Substitutions in a minibinder against a Parcubacteria carbonic anhydrase

An arginine stood out on one helix of the target, a carbonic anhydrase from the Parcubacteria group, placing a positive charge beside two exposed leucines. A 73-residue helical minibinder was modelled against this patch and a neighboring helix.

Target sequence: MEKNNILLFNSLKEHYIADACIVWCFDDRFTELLNEFIKSRGYKNYDLVKVAGGAKSLASPENEAERLFLLKQIRTSINLHNAKKVILMCHEDCGAYGGKKAFSDDDNEQEKICVDLKEAEHILKNNLPKEVEVEIIFADFGGIISVG

Starting binder sequence: QTPRERVEELLVEALDNEPNSDRLIELLEAAAELGVEDEYFYFAWRKGNERVRAALRRLAREHPAVAEALKNF

Backbone model:
């Protein structure tokens, strides 16, 4: 009996080595940026963890279950697909932080979120093998900004 | 479910709900015997009071893996 196909597509069956494990926010306004970032880096295969707040859950989670779940996804990419690089992303006007309006005129949104990115980087460096490189990025509506 | 997996689940609950309790300390002791991953000891230290940290120091003396998890504190 033939299948009831909704979409025909031949996905590759070969196992792969992940060029990166990419932690990205699920905000669809940054989906095309993700595609451009991947293209610019030449990543052929990668593991994508796209969740609310992106890297936020590593640094300022609502609970430890959330933090440890994200850590486990990253560790799984390393253990199963030999990822040697982890990309941690957060972005401007992120709903998980309450959006831009959650920051006062005296509080720089980018600066505050980048503190989380640096903490997330610190956490991964203390809990992952030393050979795994961690890169942190902040996205705004003009592109990706260096985290300084 | 293995004993390690069960201790991991209970550790997550304890870290969230009772991070300074005797139960957390008992779970950390079981985790050290079962070879549970570094991050559980790392976050127990970060969230813990002096009593929990004293227990973790004791475990680090008895278990090299716990010492490794806490090396930067």
């Amino acid at each position: 009996m033939e299948k009831n196909n909704i979409l025909l597509f031949n996905s590759l069956k070969e196992h792969y080595i992940a060029d990166a494990c990419i932690v990205w926010c699920f905000d669809d306004r940054f989906t095309e940026l993700l595609n451009e970032f991947i293209k610019s880096r030449g990543y052929k295969n990668y593991d994508l963890v796209k969740v609310a707040g992106g890297a936020k859950s590593l640094a300022s989670p609502e609970n430890e279950a959330e933090r440890l779940f994200l850590l486990k996804q990253i560790r799984t990419s390393i253990n199963l697909h030999n990822a040697k690089k982890v990309i941690l992303m957060c972005h401007e006007d992120c709903g998980a932080y309450g959006g831009k309006k959650a920051f006062s005129d005296d509080d720089n949104e980018q600066e505050k979120i980048c503190v989380d990115l640096k903490e997330a980087e610190h956490i991964l460096k203390n809990n992952l093998p030393k050979e795994v490189e961690v890169e942190i990025i902040f996205a705004d509506f003009g592109g990706i900004i260096s985290v300084g | 479910q293995t004993p390690r997996e069960r201790v991991e689940e209970l550790l997550v609950e304890a870290l969230d709900n009772e991070p300074n309790s005797d139960r957390l300390i008992e779970l950390l002791e079981a985790a050290a015997e079962l070879g549970v991953e570094d991050e559980y000891f790392y976050f127990a230290w970060r969230k813990g009071n002096e009593r929990v940290r004293a227990a973790l120091r004791r475990l680090a003396r008895e278990h090299p893996a716990v010492a490794e998890a806490l090396k930067n504190f």

All structures and binding effects described here were inferred by computation, not observed in experiments.

The arginine was target R75, and the leucines were L68 and L71. The binder's third helix lay across them and reached target E119, I123, N126 and N127, while its first helix met target N63, E64 and A65. Each trial modified the incumbent, the best design up to that point, and was compared with it.

Trial 1 made D38E in the binder's third helix, and the modelled interface improved. Aspartate had only grazed target N127, whereas glutamate, one methylene longer, rested against it. Binder E39 also came into contact with N127. The extra reach may have seated this part of the helix more closely, and E38 entered the incumbent.

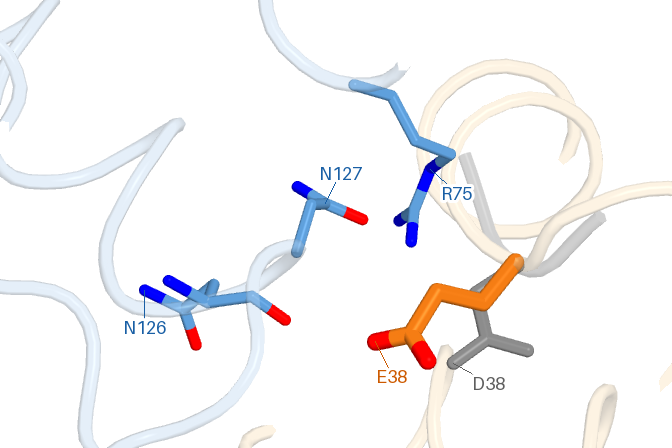
D38E beside target R75, N126 and N127, with the old side chain gray, the new one orange and target residues blue. Here and below, any dashes link polar atoms that lie close in one sampled model; a bond that most other predictions lack is treated as absent in the text.

Trial 2 tested V12N in the first helix, giving a much poorer predicted binder. Valine had lain against target A65 and L68, and with asparagine the binder could not be placed reliably. An amide facing these nonpolar side chains would give up water without finding hydrogen-bond partners, a plausible reason for the loss. V12 stayed.

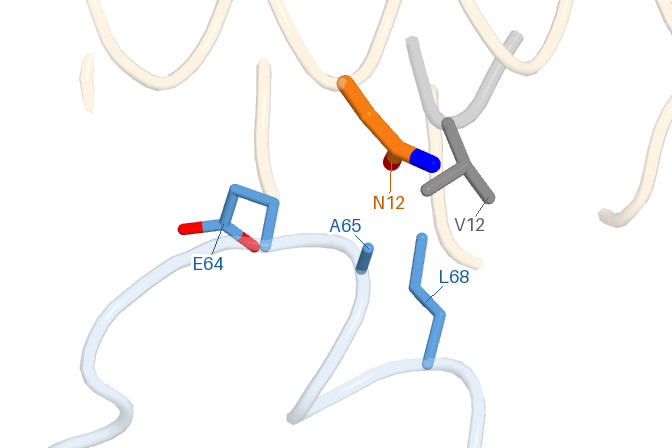
V12N near target E64, A65 and L68.

With F43Q/R46I, both in the third helix, trial 3 was predicted to bind far more weakly. Binder F43 had covered target R67, L71 and I123, and binder R46 had formed a salt bridge with target E119. No dependable binding mode remained. The pair removed both an aromatic surface and a complementary charge, so either could have been responsible, and neither substitution was kept.

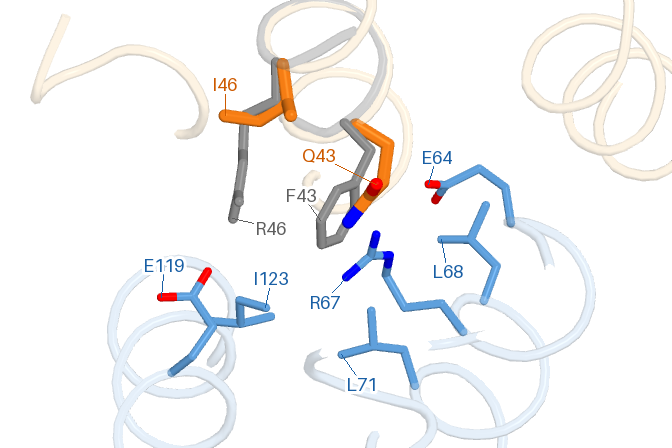
F43Q/R46I overlaid on the incumbent's pose, near target R67, L71, E119 and I123.

Trial 4 introduced E39Y/Y42H/F43G along the same helix, and the modelled interface deteriorated severely. Binder E39 had touched target L68, L71 and N127 and paired with R75, while binder Y42 had leaned on target N126 and N127. The variant's position was uncertain and it was dropped. Glycine removed the F43 ring and tends to loosen helices, but its effect could not be separated from the others.

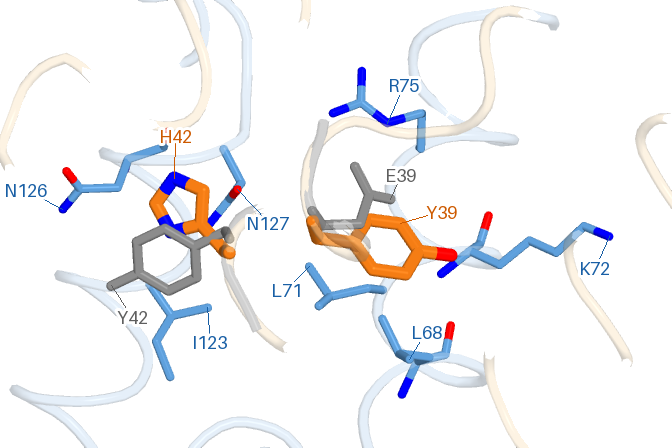
E39Y and Y42H overlaid on the incumbent's pose, near target L68, L71, R75, N126 and N127.

Trial 5 combined L24F in the second helix with E39M in the third, and the result was predicted to bind more tightly. Position 24 made no lasting contact with the target in either form. Methionine gave up glutamate's salt bridge to target R75 and its contact with N127, and lay against L68, L71 and K72. Binder E38 left N127 to pair with R75, and binder F43 reached target L68, although binder D16 lost a hydrogen bond to the backbone of target A65. A flexible nonpolar chain probably suited the leucines while a neighboring acid met the arginine, but L24F may also have contributed. Both were carried forward.

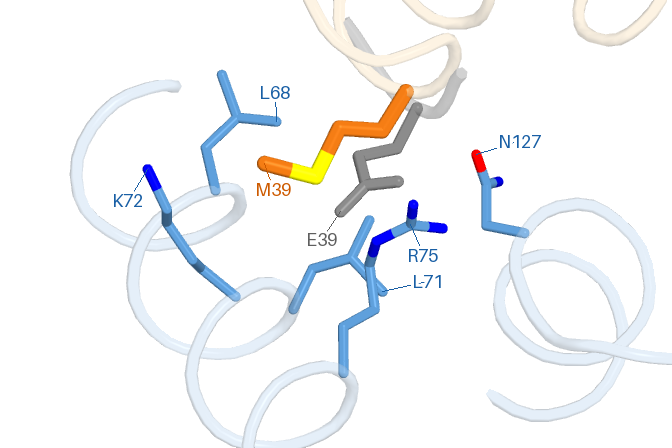
E39M among target L68, L71, K72 and R75.

Trial 6, L15V/M39F, yielded a far poorer predicted binder. In the first helix, valine still touched target E64 as leucine had. Phenylalanine kept target L68 and L71 and exchanged K72 for R75 and N127. However, binder Y40 left target L68, binder K47 lost its salt bridge to target E64, and binder R46 approached the positively charged target R67. The rigid ring may have displaced the helix, though valine's part was unresolved. The pair was discarded.

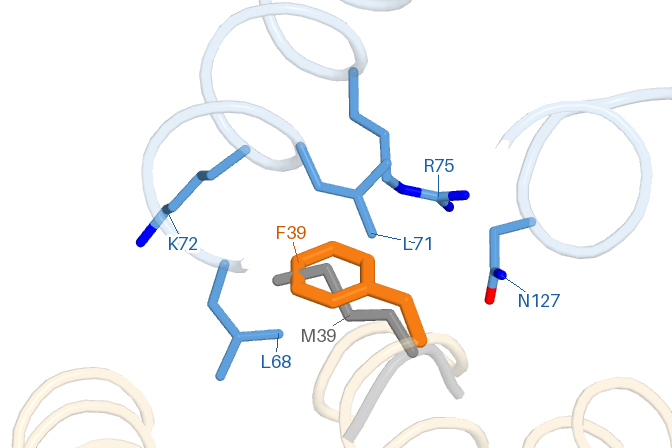
M39F among target L68, L71, R75 and N127.

Trial 7 made K71R in the fifth helix, and predicted binding was essentially unchanged. Lysine had had no consistent partner. Arginine lay against target N126 and donated hydrogen bonds to the backbone of K125 and N126. Such exposed bonds compete with water, which may explain why they brought no clear benefit. The incumbent kept lysine.

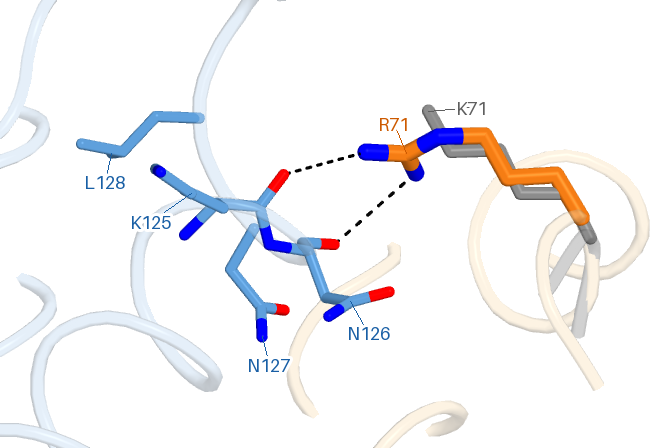
K71R beside target K125 and N126.

In trial 8, L15D/E38W/F43Q, the modelled interface deteriorated sharply, and no trustworthy complex emerged. Aspartate put a negative charge where binder L15 had touched the acidic target E64. Tryptophan could not reproduce the salt bridge from binder E38 to target R75, and glutamine replaced the ring that had spanned target R67, L68, L71 and I123. Each was a plausible liability, and all were dropped.

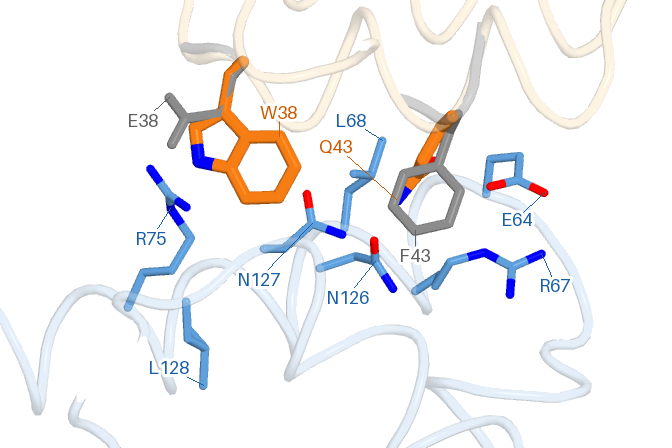
F43Q and E38W overlaid on the incumbent's pose, near target R67, L68, R75 and N127.

Trial 9 applied Y40V/Y42W/F43R to the third helix and was predicted to bind much more weakly. Binder Y40 had rested on target L68, with binder Y42 and F43 covering the adjoining surface. The variant had no convincing placement and was set aside. Arginine at 43 would bring a positive charge toward target R67 and the leucines, though shrinking position 40 or enlarging position 42 could also have mattered.

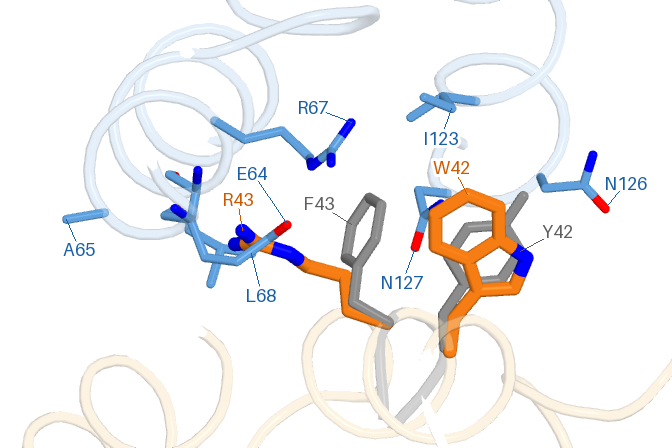
F43R and Y42W overlaid on the incumbent's pose, near target R67, L68, I123, N126 and N127.

Y42L/N72Y, in trial 10, produced a much poorer predicted binder. Binder Y42 had lain against target N126 and N127, and binder N72, in the terminal loop, had hydrogen-bonded to N126. Changing both left the binding mode in doubt. Leucine lacks a flat face to lay against amides, and tyrosine may have been too long to reproduce the asparagine's bond. Neither was adopted.

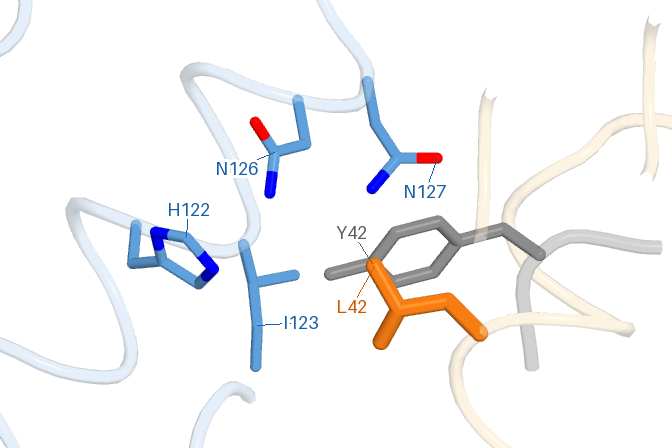
Y42L near target I123, N126 and N127.

Trial 11 brought together E38D/R51T/K71R, and the modelled interface improved. Position 38 returned to aspartate and kept the salt bridge to target R75, which binder M39 now also touched. Position 51, in the fourth helix, had no regular target contact before or after. Binder R71 lay against target N126 and hydrogen-bonded to its backbone. Since K71R alone had made little difference, the gain may have come from the other substitutions or from the combination, but the contacts did not settle this. All three entered the incumbent.

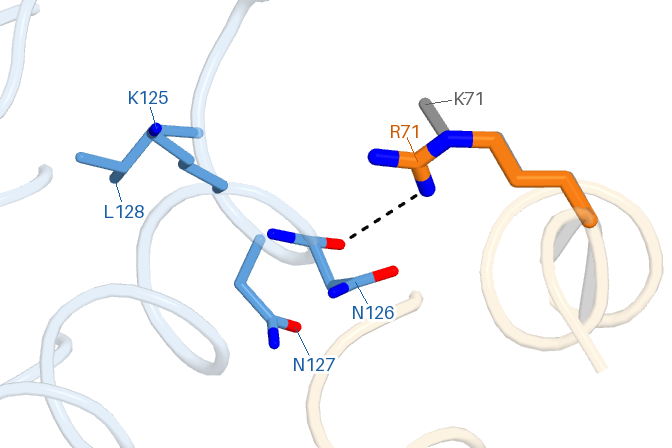
K71R near target K125, N126 and N127.

Trial 12 made the reversion R71K, and the modelled interface held about level. Lysine lost the backbone hydrogen bond and only brushed target N126. In agreement with trial 7, the arginine's contacts seemed to add little, which pointed to E38D, R51T or both for the preceding gain. The incumbent retained R71.

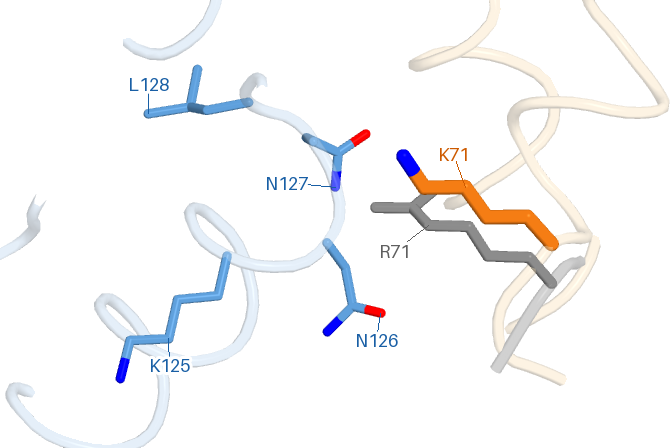
R71K near target K125, N126 and N127.

Trial 13 tested M39R, which was predicted to bind far more weakly. Like methionine, arginine touched target L68 and L71, and it also reached K72, but its charge sat near target R75. Binder K47 drew close to target R67, another pairing of positive charges, and binder V12 lost target L68. Repulsion beside the leucines was the likeliest explanation, and M39 stayed.

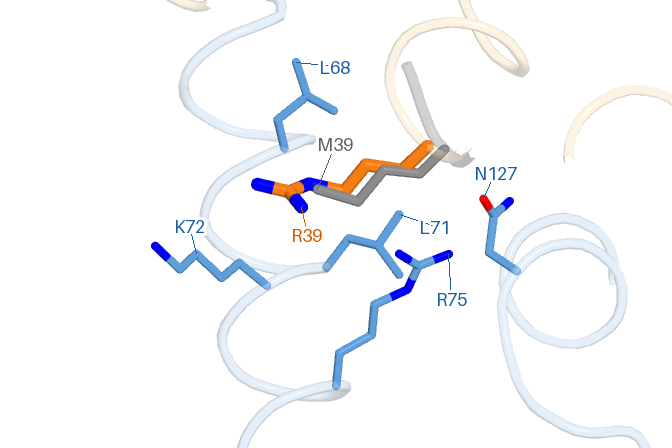
M39R among target L68, L71, K72 and R75.

Trial 14 made Y42N, and the modelled interface deteriorated greatly. Asparagine touched target N127 and hydrogen-bonded to it, but no longer covered N126 as tyrosine had. Binder E37 gained a salt bridge to target K72, while binder V12 lost target L68. The new polar bonds apparently could not replace the ring's broad contact, so Y42 was retained.

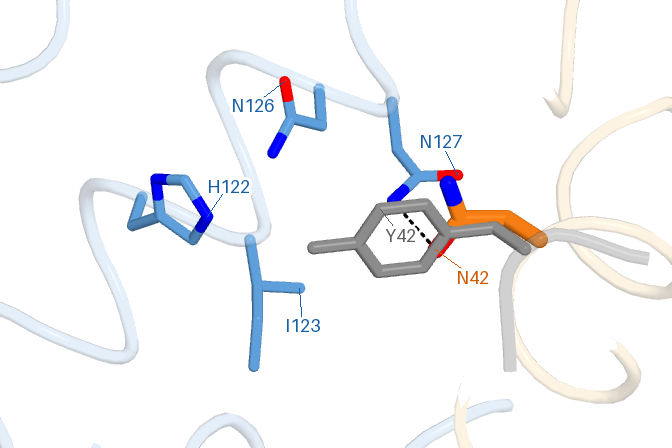
Y42N beside target N126 and N127.

Trial 15, M39L/K47R/R58E, gave a poorer predicted binder. Leucine, shorter and branched, kept target L71 and R75 but missed L68. At the far end of the third helix, arginine at 47 preserved the salt bridge to target E64 without lysine's close packing. Position 58, in the fourth helix, remained without a steady partner. Binder R46 touched target I123 but also neared R67. Thinner packing may explain the decline, though no substitution was isolated, and none was kept.

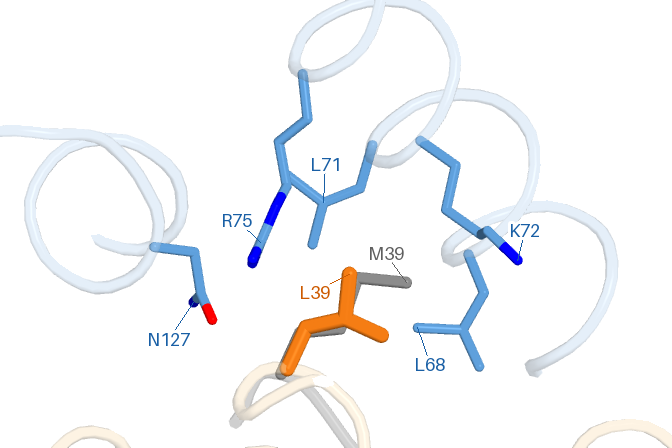
M39L near target L68, L71 and R75.

For L15H/M39L/R71Y, in trial 16, the modelled interface deteriorated steeply. Histidine still touched target E64. Leucine again missed target L68, lying against L71, R75 and N127, and binder V12 lost L68 too. Tyrosine at 71 gave up target N126, although binder Y42 gained a hydrogen bond there. Poorer coverage of L68 was a possible cause, but the larger decline than in trial 15 could not be assigned to one substitution. The incumbent stood.

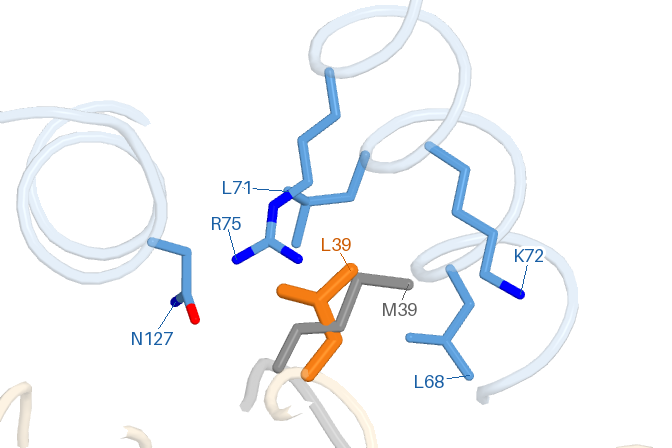
M39L near target L68, L71, R75 and N127.

Trial 17 paired E37Q, in the loop before the third helix, with Y40R, and the variant was predicted to bind much more weakly. Neutral glutamine lost the salt bridge to target R75, and arginine scarcely reached target L68, where tyrosine had rested. Binder F43 also left L68, and binder Y42 left target N127. Lost charge pairing and lost nonpolar contact may both have contributed, and the pair was dropped.

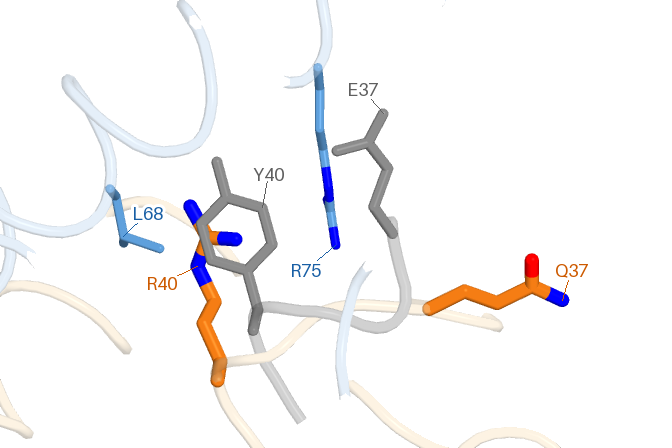
Y40R and E37Q near target L68 and R75.

Trial 18 tested E37D/Y42Q/N72M, a far poorer predicted binder that could not be positioned with any certainty. Aspartate kept the charge that had paired with target R75 but shortened its reach. Glutamine removed the ring beside target N126 and N127, and methionine lacked asparagine's hydrogen-bonding amide. The change at 42 echoed trial 14, though the other two could have added to the loss. None was adopted.

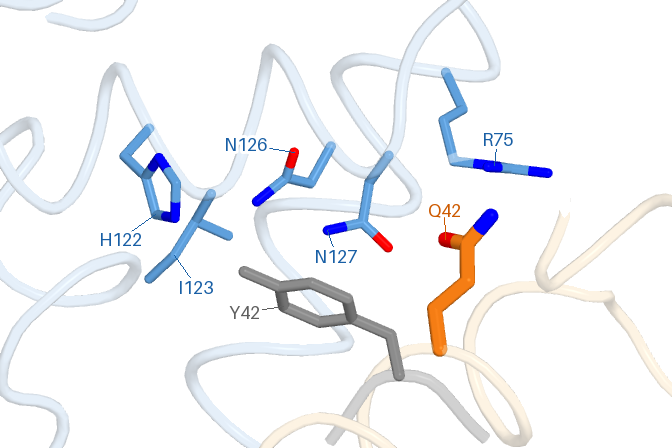
Y42Q near target I123, N126 and N127.

The best design was the one from trial 11, carrying L24F/E39M/R51T/K71R relative to the start, with position 38 back at aspartate. It was predicted to bind far more tightly than the starting design, and its interface was modelled with confidence.

Final binder sequence: QTPRERVEELLVEALDNEPNSDRFIELLEAAAELGVEDMYFYFAWRKGNETVRAALRRLAREHPAVAEALRNF

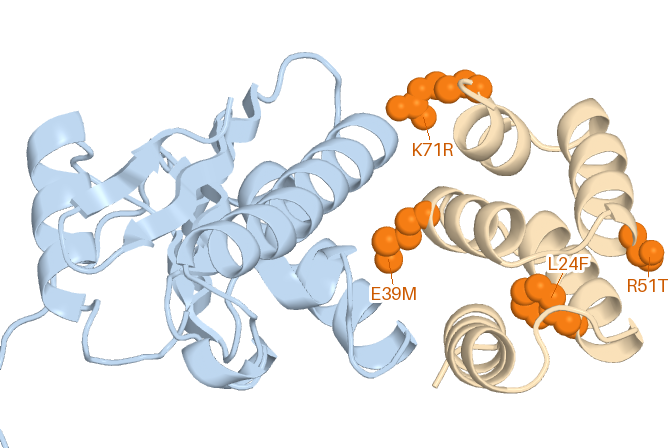
The final complex, with the target pale blue, the binder pale orange and side chains that differ from the start as orange spheres.

The predictions favored a nonpolar center over target L68 and L71, formed by a small hydrophobic residue at binder position 12, flexible methionine at 39 and aromatic rings at 40 and 43. They also favored tyrosine at binder position 42, against target N126 and N127. Support was most direct for V12, M39 and Y42, each of which was replaced on its own, whereas Y40 and F43 were only changed in combinations.

Around that center, the favored design placed acids at binder positions 37 and 38 beside target R75, binder R46 opposite target E119, binder K47 and L15 against target E64, and binder N72 within hydrogen-bonding reach of target N126. Lysine and arginine served about equally at binder position 71. The predictions argued against asparagine at 12, a positive charge at 39, and trading the ring at 42 for a small polar side chain, even one that added a hydrogen bond.